Side-chain changes in a minibinder against a Burkholderiaceae carrier protein

The target was a carrier domain-containing protein from Burkholderiaceae, possibly a single domain of it, and the binder was a helical minibinder of 72 residues.

Target sequence: MPGFGSIASPSSGVTYERKKTFTTMNELDTELASLIIGELDIADLKLEDVSADTPLYGDGFGLDSIDILEIALLVSRKYGVELRSDNPDNKTIFASLGSLAAYVAANRTR

Starting binder: QSRRERERERYRLILEGFLRVAADDPALRRAVRRAYERHPAEDQVDRAFALYRLFSEEQIERALRIVRAARQ

Backbone model:
Amino acid sequence: MPGFGSIASPSSGVTYERKKTFTTMNELDTELASLIIGELDIADLKLEDVSADTPLYGDGFGLDSIDILEIALLVSRKYGVELRSDNPDNKTIFASLGSLAAYVAANRTR
Amino acid sequence: QSRRERERERYRLILEGFLRVAADDPALRRAVRRAYERHPAEDQVDRAFALYRLFSEEQIERALRIVRAARQ
Repeated sequence: MPGFGSIASPSSGVTYERKKTFTTMNELDTELASLIIGELDIADLKLEDVSADTPLYGDGFGLDSIDILEIALLVSRKYGVELRSDNPDNKTIFASLGSLAAYVAANRTR
Repeated sequence: QSRRERERERYRLILEGFLRVAADDPALRRAVRRAYERHPAEDQVDRAFALYRLFSEEQIERALRIVRAARQ
């Protein structure tokens, strides 16, 4: 049933995966995206252009190691999340907006 | 300008910012250079946490301000 097609895409298959910006991009996802875009001074990116699947580095937010360092500091301070430099999961945690937000949600103390 | 040139310029700016914070600590300056040399550029997360391990949060904040100002 291709009935929810707000985009009304043709039946040539799913033309695009559904963006999760409205129902699956929760308040924390949105808050983190706003922090990343605003506090890191990323002039080229708008909140409406990202989703939980948006990579933090590479073609998504386009962050480098210094940007990731700044995010780690922000997240540690704002949410009371402990980030260990030797955590083998750091690459997964920082892979996308949603993966970072999920980690914050699971580990925040404030 | 090429992608490679932009990446080298960012690398230089990043090192400069952290090396300024470590200006009076030769061991820390060597550790910063080693951290960037040990991790390939595609391992941005590993590079970040190699630096995160070496500096206090206040030092990181100071270095980030230097790097951000130089990028403009």

The target's site centred on a helix bearing hydrophobic Ile66, Ile68, Leu69, Ala72 and Leu73, with Tyr57 and Phe94 nearby. Its polar groups included Ser65, acidic Asp64, Asp67 and Glu70, and basic Arg77 and Lys91. The starting binder met this surface mainly through helices 3 and 4.

All structures and outcomes here were predictions, with no experimental measurement behind them. Each variant was built on and compared with the reference, the best design up to that point, initially the starting binder.

1. Should Phe18 to Glu and Leu51 to Lys be adopted, the prediction ran, the target would be held more weakly. Binder Phe18 had rested against target Leu69, while binder Leu51 had no steady partner. The variant could not be placed reliably, so harm from swapping hydrophobic side chains for charges was only an inference.

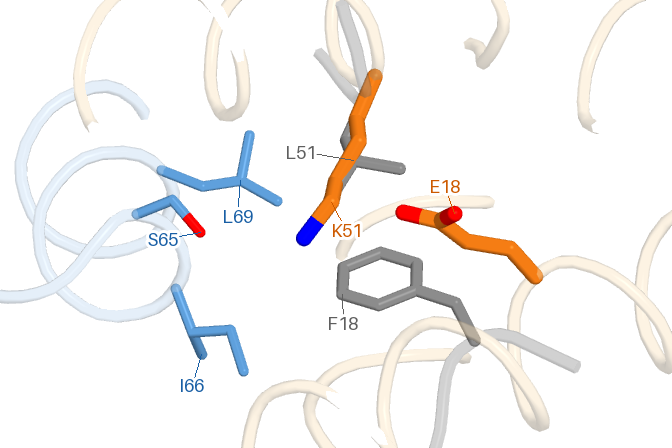
Leu51 to Lys and Phe18 to Glu, old side chains gray and new ones orange, with target Ser65, Ile66 and Leu69 in blue. Dashes in these pictures mark polar contacts in a single prediction; some don't hold up in repeat predictions, and the text doesn't count them.

2. The sequence containing Arg10 to Asn and Phe49 to Met was predicted to bind far more tightly, and became the reference. In helix 1, binder position 10 traded a salt bridge with target Asp64 for a hydrogen bond. In helix 3, the methionine kept the ring's contacts with target Ser85, Asn90 and Phe94, though not Ala72. A flexible chain may have fitted better there, but neither mutation was tested alone.

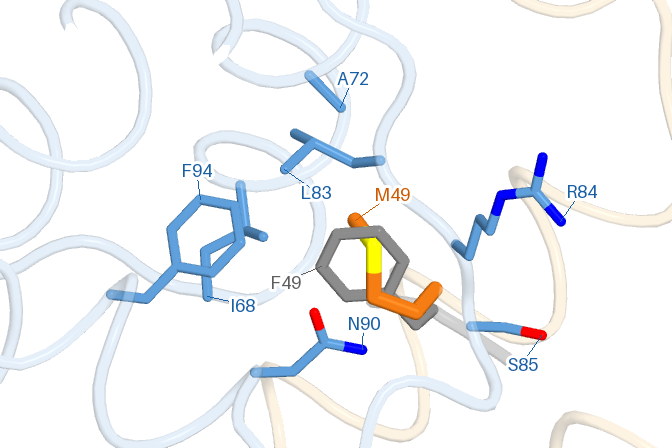
Phe49 to Met, with target Ala72, Ser85, Asn90 and Phe94.

3. Probably, Asn10 to Lys and Gln44 to Thr left the binder binding far less tightly, as modelled. The lysine lost the hydrogen bond to target Asp64. The threonine, at the start of helix 3, reached target Tyr57 but gave up glutamine's hydrogen bonds to target Ser65. The added packing apparently did not repay these losses.

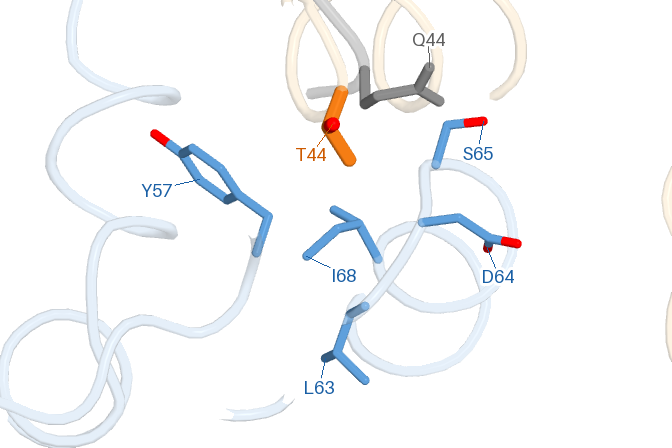
Gln44 to Thr, with target Tyr57, Asp64 and Ser65.

4. Leu51 to His: a predicted impairment of binding. In the reference, this helix 3 leucine lay against target Leu69. Histidine made no lasting contact, and binder Ala48 also left that target residue, suggesting that a polar ring suited the hydrophobic patch poorly.

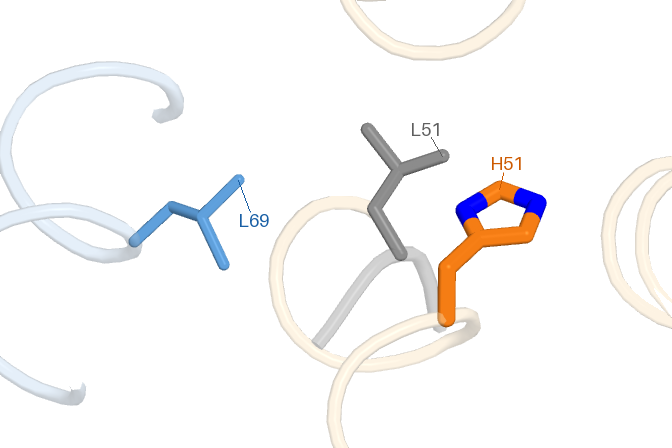
Leu51 to His, with target Leu69.

5. When Asp46 to Ala and Arg71 to Gln were introduced, computed binding was essentially unchanged, and the reference stayed. Their respective salt bridges to target Lys91 and Asp64 disappeared, and the glutamine only grazed target Ile66, where arginine had packed. Both bridges therefore seemed dispensable.

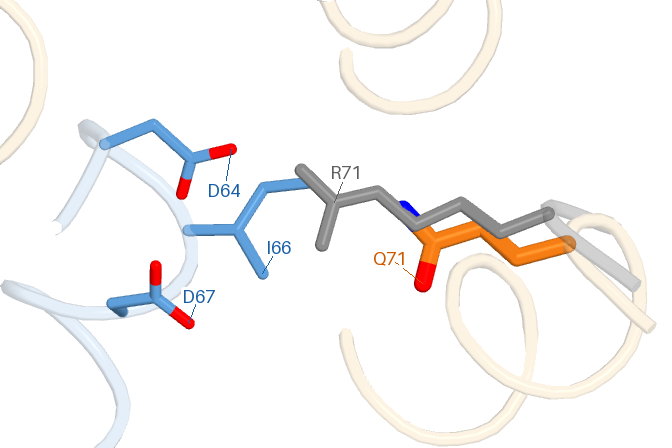
Arg71 to Gln, with target Asp64, Ile66 and Asp67.

6. Under the Leu64 to Met variant, interaction with the target was predicted to be strongly disfavoured. The methionine, in helix 4, kept leucine's contacts with target Leu69 and Glu70 and added Ile66. These contacts did not explain the loss.

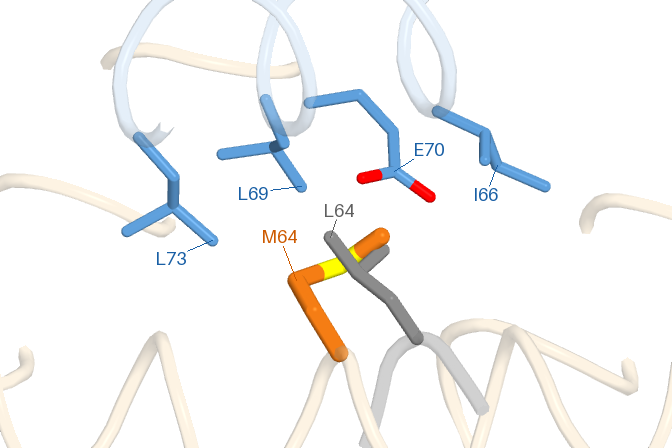
Leu64 to Met, with target Ile66, Leu69 and Glu70.

7. Were Asp46 to Glu and Glu61 to Leu adopted, the target was expected to be held far more weakly. Salt bridges to target Lys91 and Arg77 were lost, and the leucine settled on target Leu73. Since variant 5 had tolerated losing the first bridge, suspicion fell on the second.

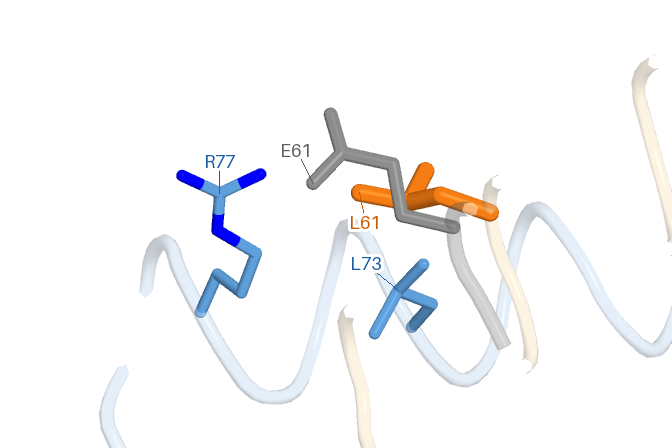
Glu61 to Leu, with target Leu73 and Arg77.

8. The sequence containing Glu57 to Ile and Leu64 to Tyr bound far more loosely in the prediction. The isoleucine still met target Leu73 but could not hydrogen-bond to target Ser76. The tyrosine exchanged target Leu69 for Ile66 while keeping Glu70. Lost polarity or excess bulk along helix 4 could have been responsible.

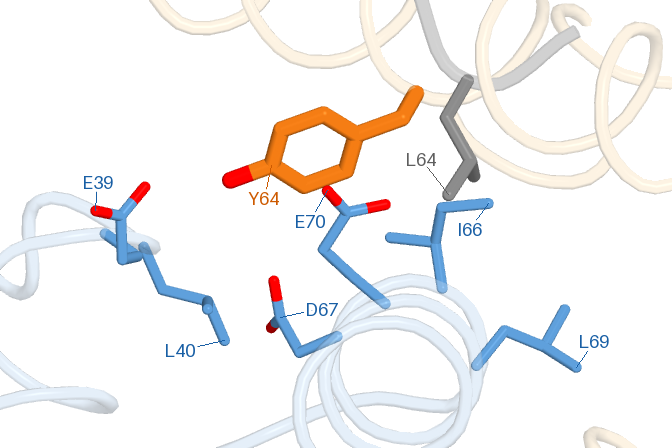
Leu64 to Tyr, with target Ile66, Leu69 and Glu70.

9. Met49 to His with Ala50 to Leu probably loosened binding, by the computed result. The histidine hydrogen-bonded to target Asn90 but lacked methionine's packing against target Ser85 and Phe94. Binder position 50 had no stable contact before or after, making lost hydrophobic packing the likelier cause.

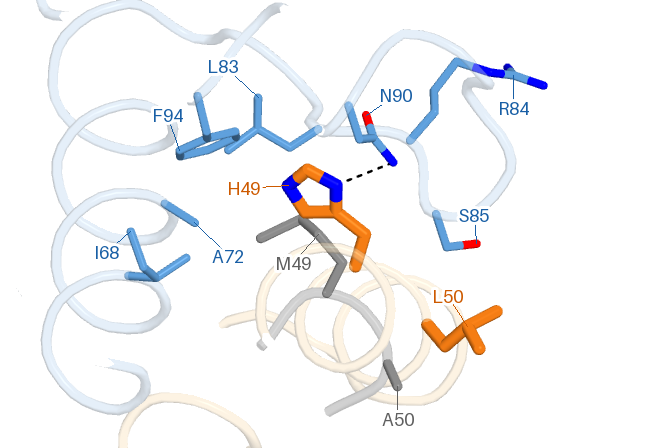
Met49 to His and Ala50 to Leu, with target Ser85, Asn90 and Phe94.

10. Asp43 to Pro with Tyr52 to Ala: an expected impairment. The proline, in the loop before helix 3, removed a salt bridge to target Lys91. The tyrosine had covered target Leu69, Ala72 and Leu83, whereas alanine merely brushed the first, plausibly leaving a gap over hydrophobic surface.

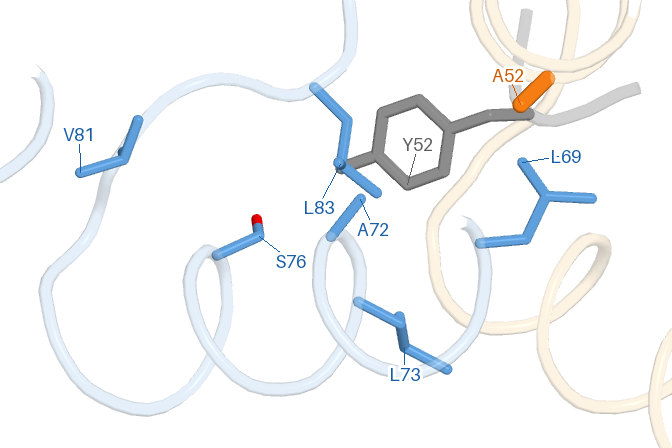
Tyr52 to Ala, with target Leu69, Ala72 and Leu83.

11. When Glu57 to Ser and Arg71 to Val were introduced, modelled binding was greatly weakened. The short serine scarcely reached target Leu73 and lost the hydrogen bond to target Ser76. The valine gave up target Asp64 and Ile66. Because variant 5 had tolerated replacing binder Arg71, the glutamate looked more important, though valine itself might have done harm.

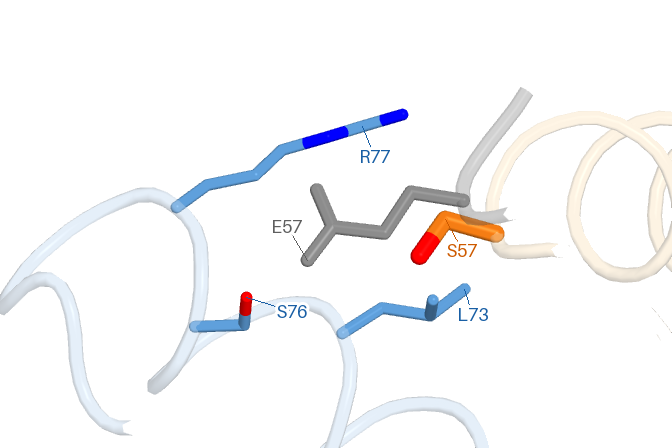
Glu57 to Ser, with target Leu73, Ser76 and Arg77.

12. With Tyr52 to Val and Arg68 to Gly, the predicted interaction was disfavoured. The valine touched target Arg84 in place of tyrosine's hydrophobic partners, and the glycine abolished a salt bridge to target Glu70. Either loss could have mattered, as could glycine's tendency to destabilise helices.

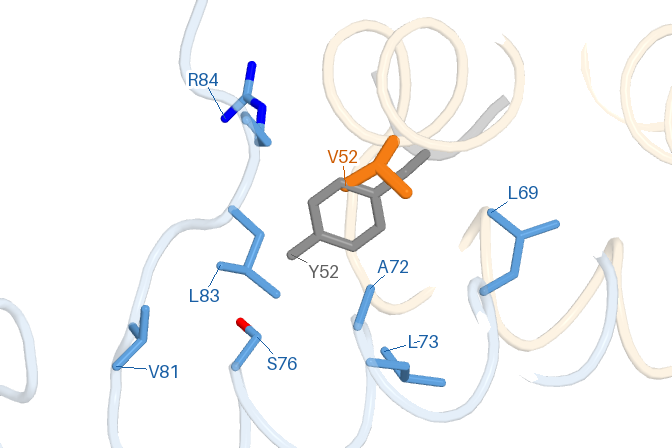
Tyr52 to Val, with target Leu69, Ala72, Leu83 and Arg84.

13. Should Leu64 to Ile be adopted, the target would be held more tightly according to the prediction, so this variant became the reference. The side chain shifted from target Leu69 to Ile66 while keeping Glu70, and binder Phe18 also gained target Ile66. Methionine and tyrosine had reached that residue too, so the benefit presumably lay in isoleucine's compact, branched shape.

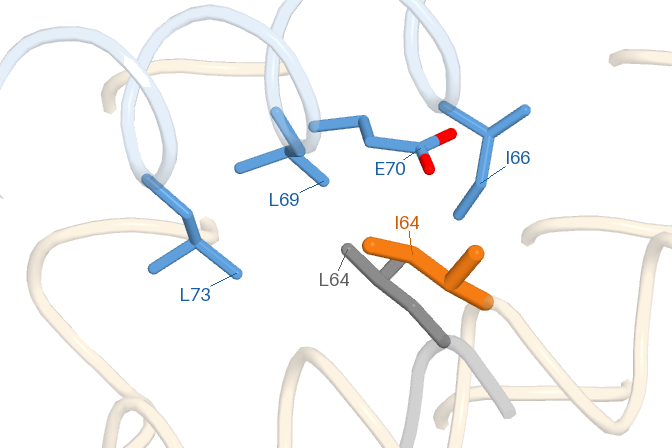
Leu64 to Ile, with target Ile66, Leu69 and Glu70.

14. The sequence containing Leu51 to Ile and Arg68 to Val was computed to bind far more loosely. The isoleucine retained target Leu69, but the valine could not replace arginine's salt bridges to target Asp67 and Glu70. Binder Met49 also lost target Phe94, and binder Glu57 its bridge to target Arg77. The missing positive charge was a plausible cause, though not isolated.

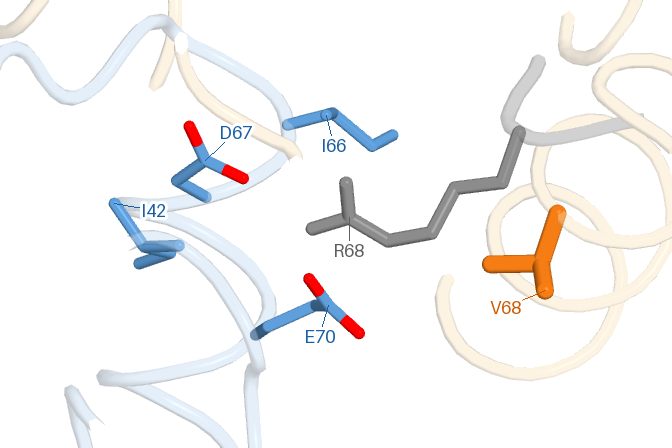
Arg68 to Val, with target Asp67 and Glu70.

15. Probably, Asn10 to His and Arg68 to Lys left predicted binding just as tight, and the reference was retained. The histidine preserved the hydrogen bond to target Asp64. The lysine paired with target Glu70, though no longer with Asp67, suggesting that either basic side chain could serve.

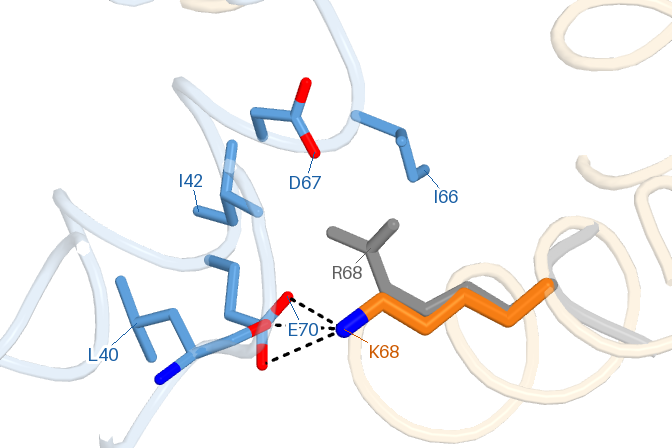
Arg68 to Lys, with target Asp67 and Glu70.

16. Gln44 to Pro with Arg47 to Phe: a predicted improvement, carried forward as the reference. Proline, often comfortable at the start of a helix, kept the contact with target Asp64 and a backbone hydrogen bond to target Ser65, and added packing against target Tyr57, Ser65 and Ile68. The phenylalanine lay against target Ser65, to which arginine had hydrogen-bonded. Together, the new packing seemingly outweighed lost hydrogen bonds, including that from binder Asn10 to target Asp64.

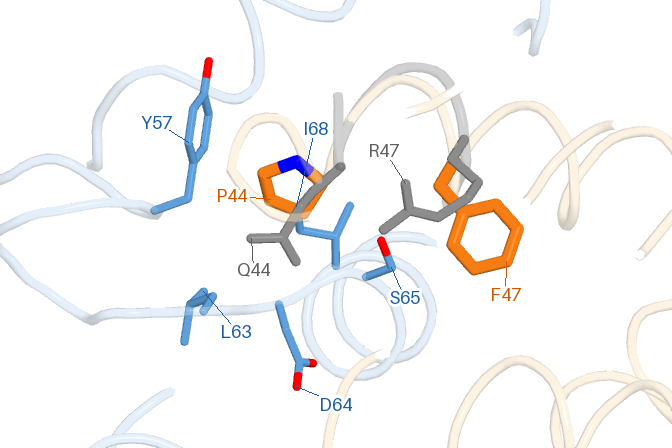
Gln44 to Pro and Arg47 to Phe, with target Tyr57, Asp64, Ser65 and Ile68.

17. When Ile14 to Thr and Phe47 to Pro were introduced, computed binding was weakened. The helix 1 isoleucine had covered target Asp64, Ser65 and Ile66; threonine only skimmed the last two. The new proline hardly met target Ser65, and binder Pro44 lost its backbone hydrogen bond there, perhaps because a second proline distorted helix 3.

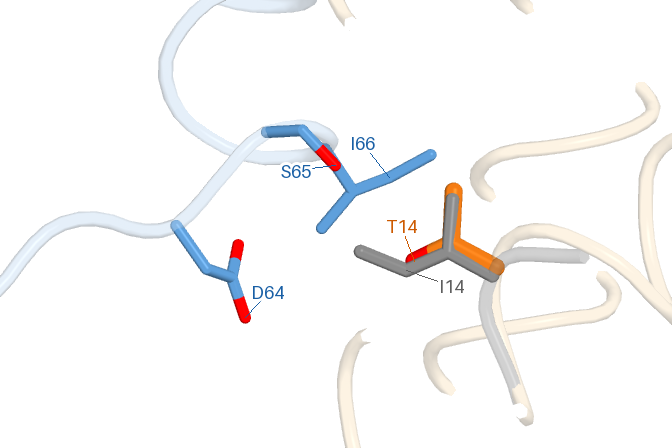
Ile14 to Thr, with target Asp64, Ser65 and Ile66.

The best design overall was variant 16, carrying Arg10 to Asn, Gln44 to Pro, Arg47 to Phe, Phe49 to Met and Leu64 to Ile. It was predicted to bind far better than the start, through a confidently modelled interface.

Final binder: QSRRERERENYRLILEGFLRVAADDPALRRAVRRAYERHPAEDPVDFAMALYRLFSEEQIERAIRIVRAARQ

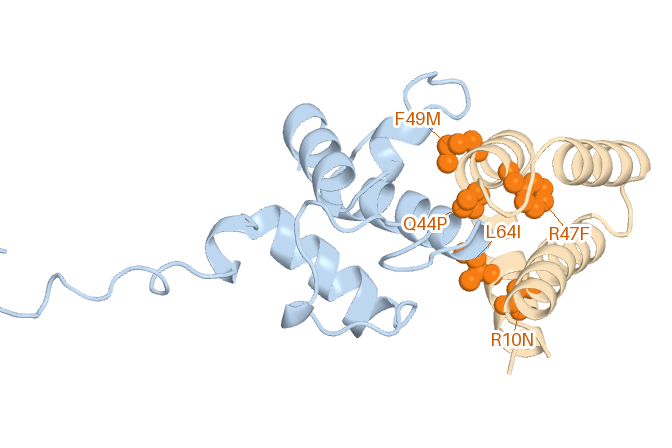
The whole final complex, with the target pale blue, the binder pale orange and side chains differing from the start as orange spheres.

The predictions favoured a hydrophobic centre, with binder Ile14, Phe18, Leu51, Tyr52 and Ile64 covering target Ile66 and Leu69. They also favoured binder Met49 against target Phe94, and the binder pair Pro44 and Phe47 around target Ser65. At the edges, they preferred complementary charges: binder Glu57 and Glu61 near target Ser76 and Arg77, and arginine or lysine at binder position 68 facing target Glu70. Salt bridges from binder positions 46 and 71 appeared optional.

The binder changes to avoid, on these predictions, were polar replacements at positions 14, 18, 49 and 51, small residues at 52, methionine or tyrosine at 64, proline at 47, and loss of charge at 57, 61 or 68. Only positions 51 and 64 were mutated alone, so the other preferences remained inferences from paired mutations.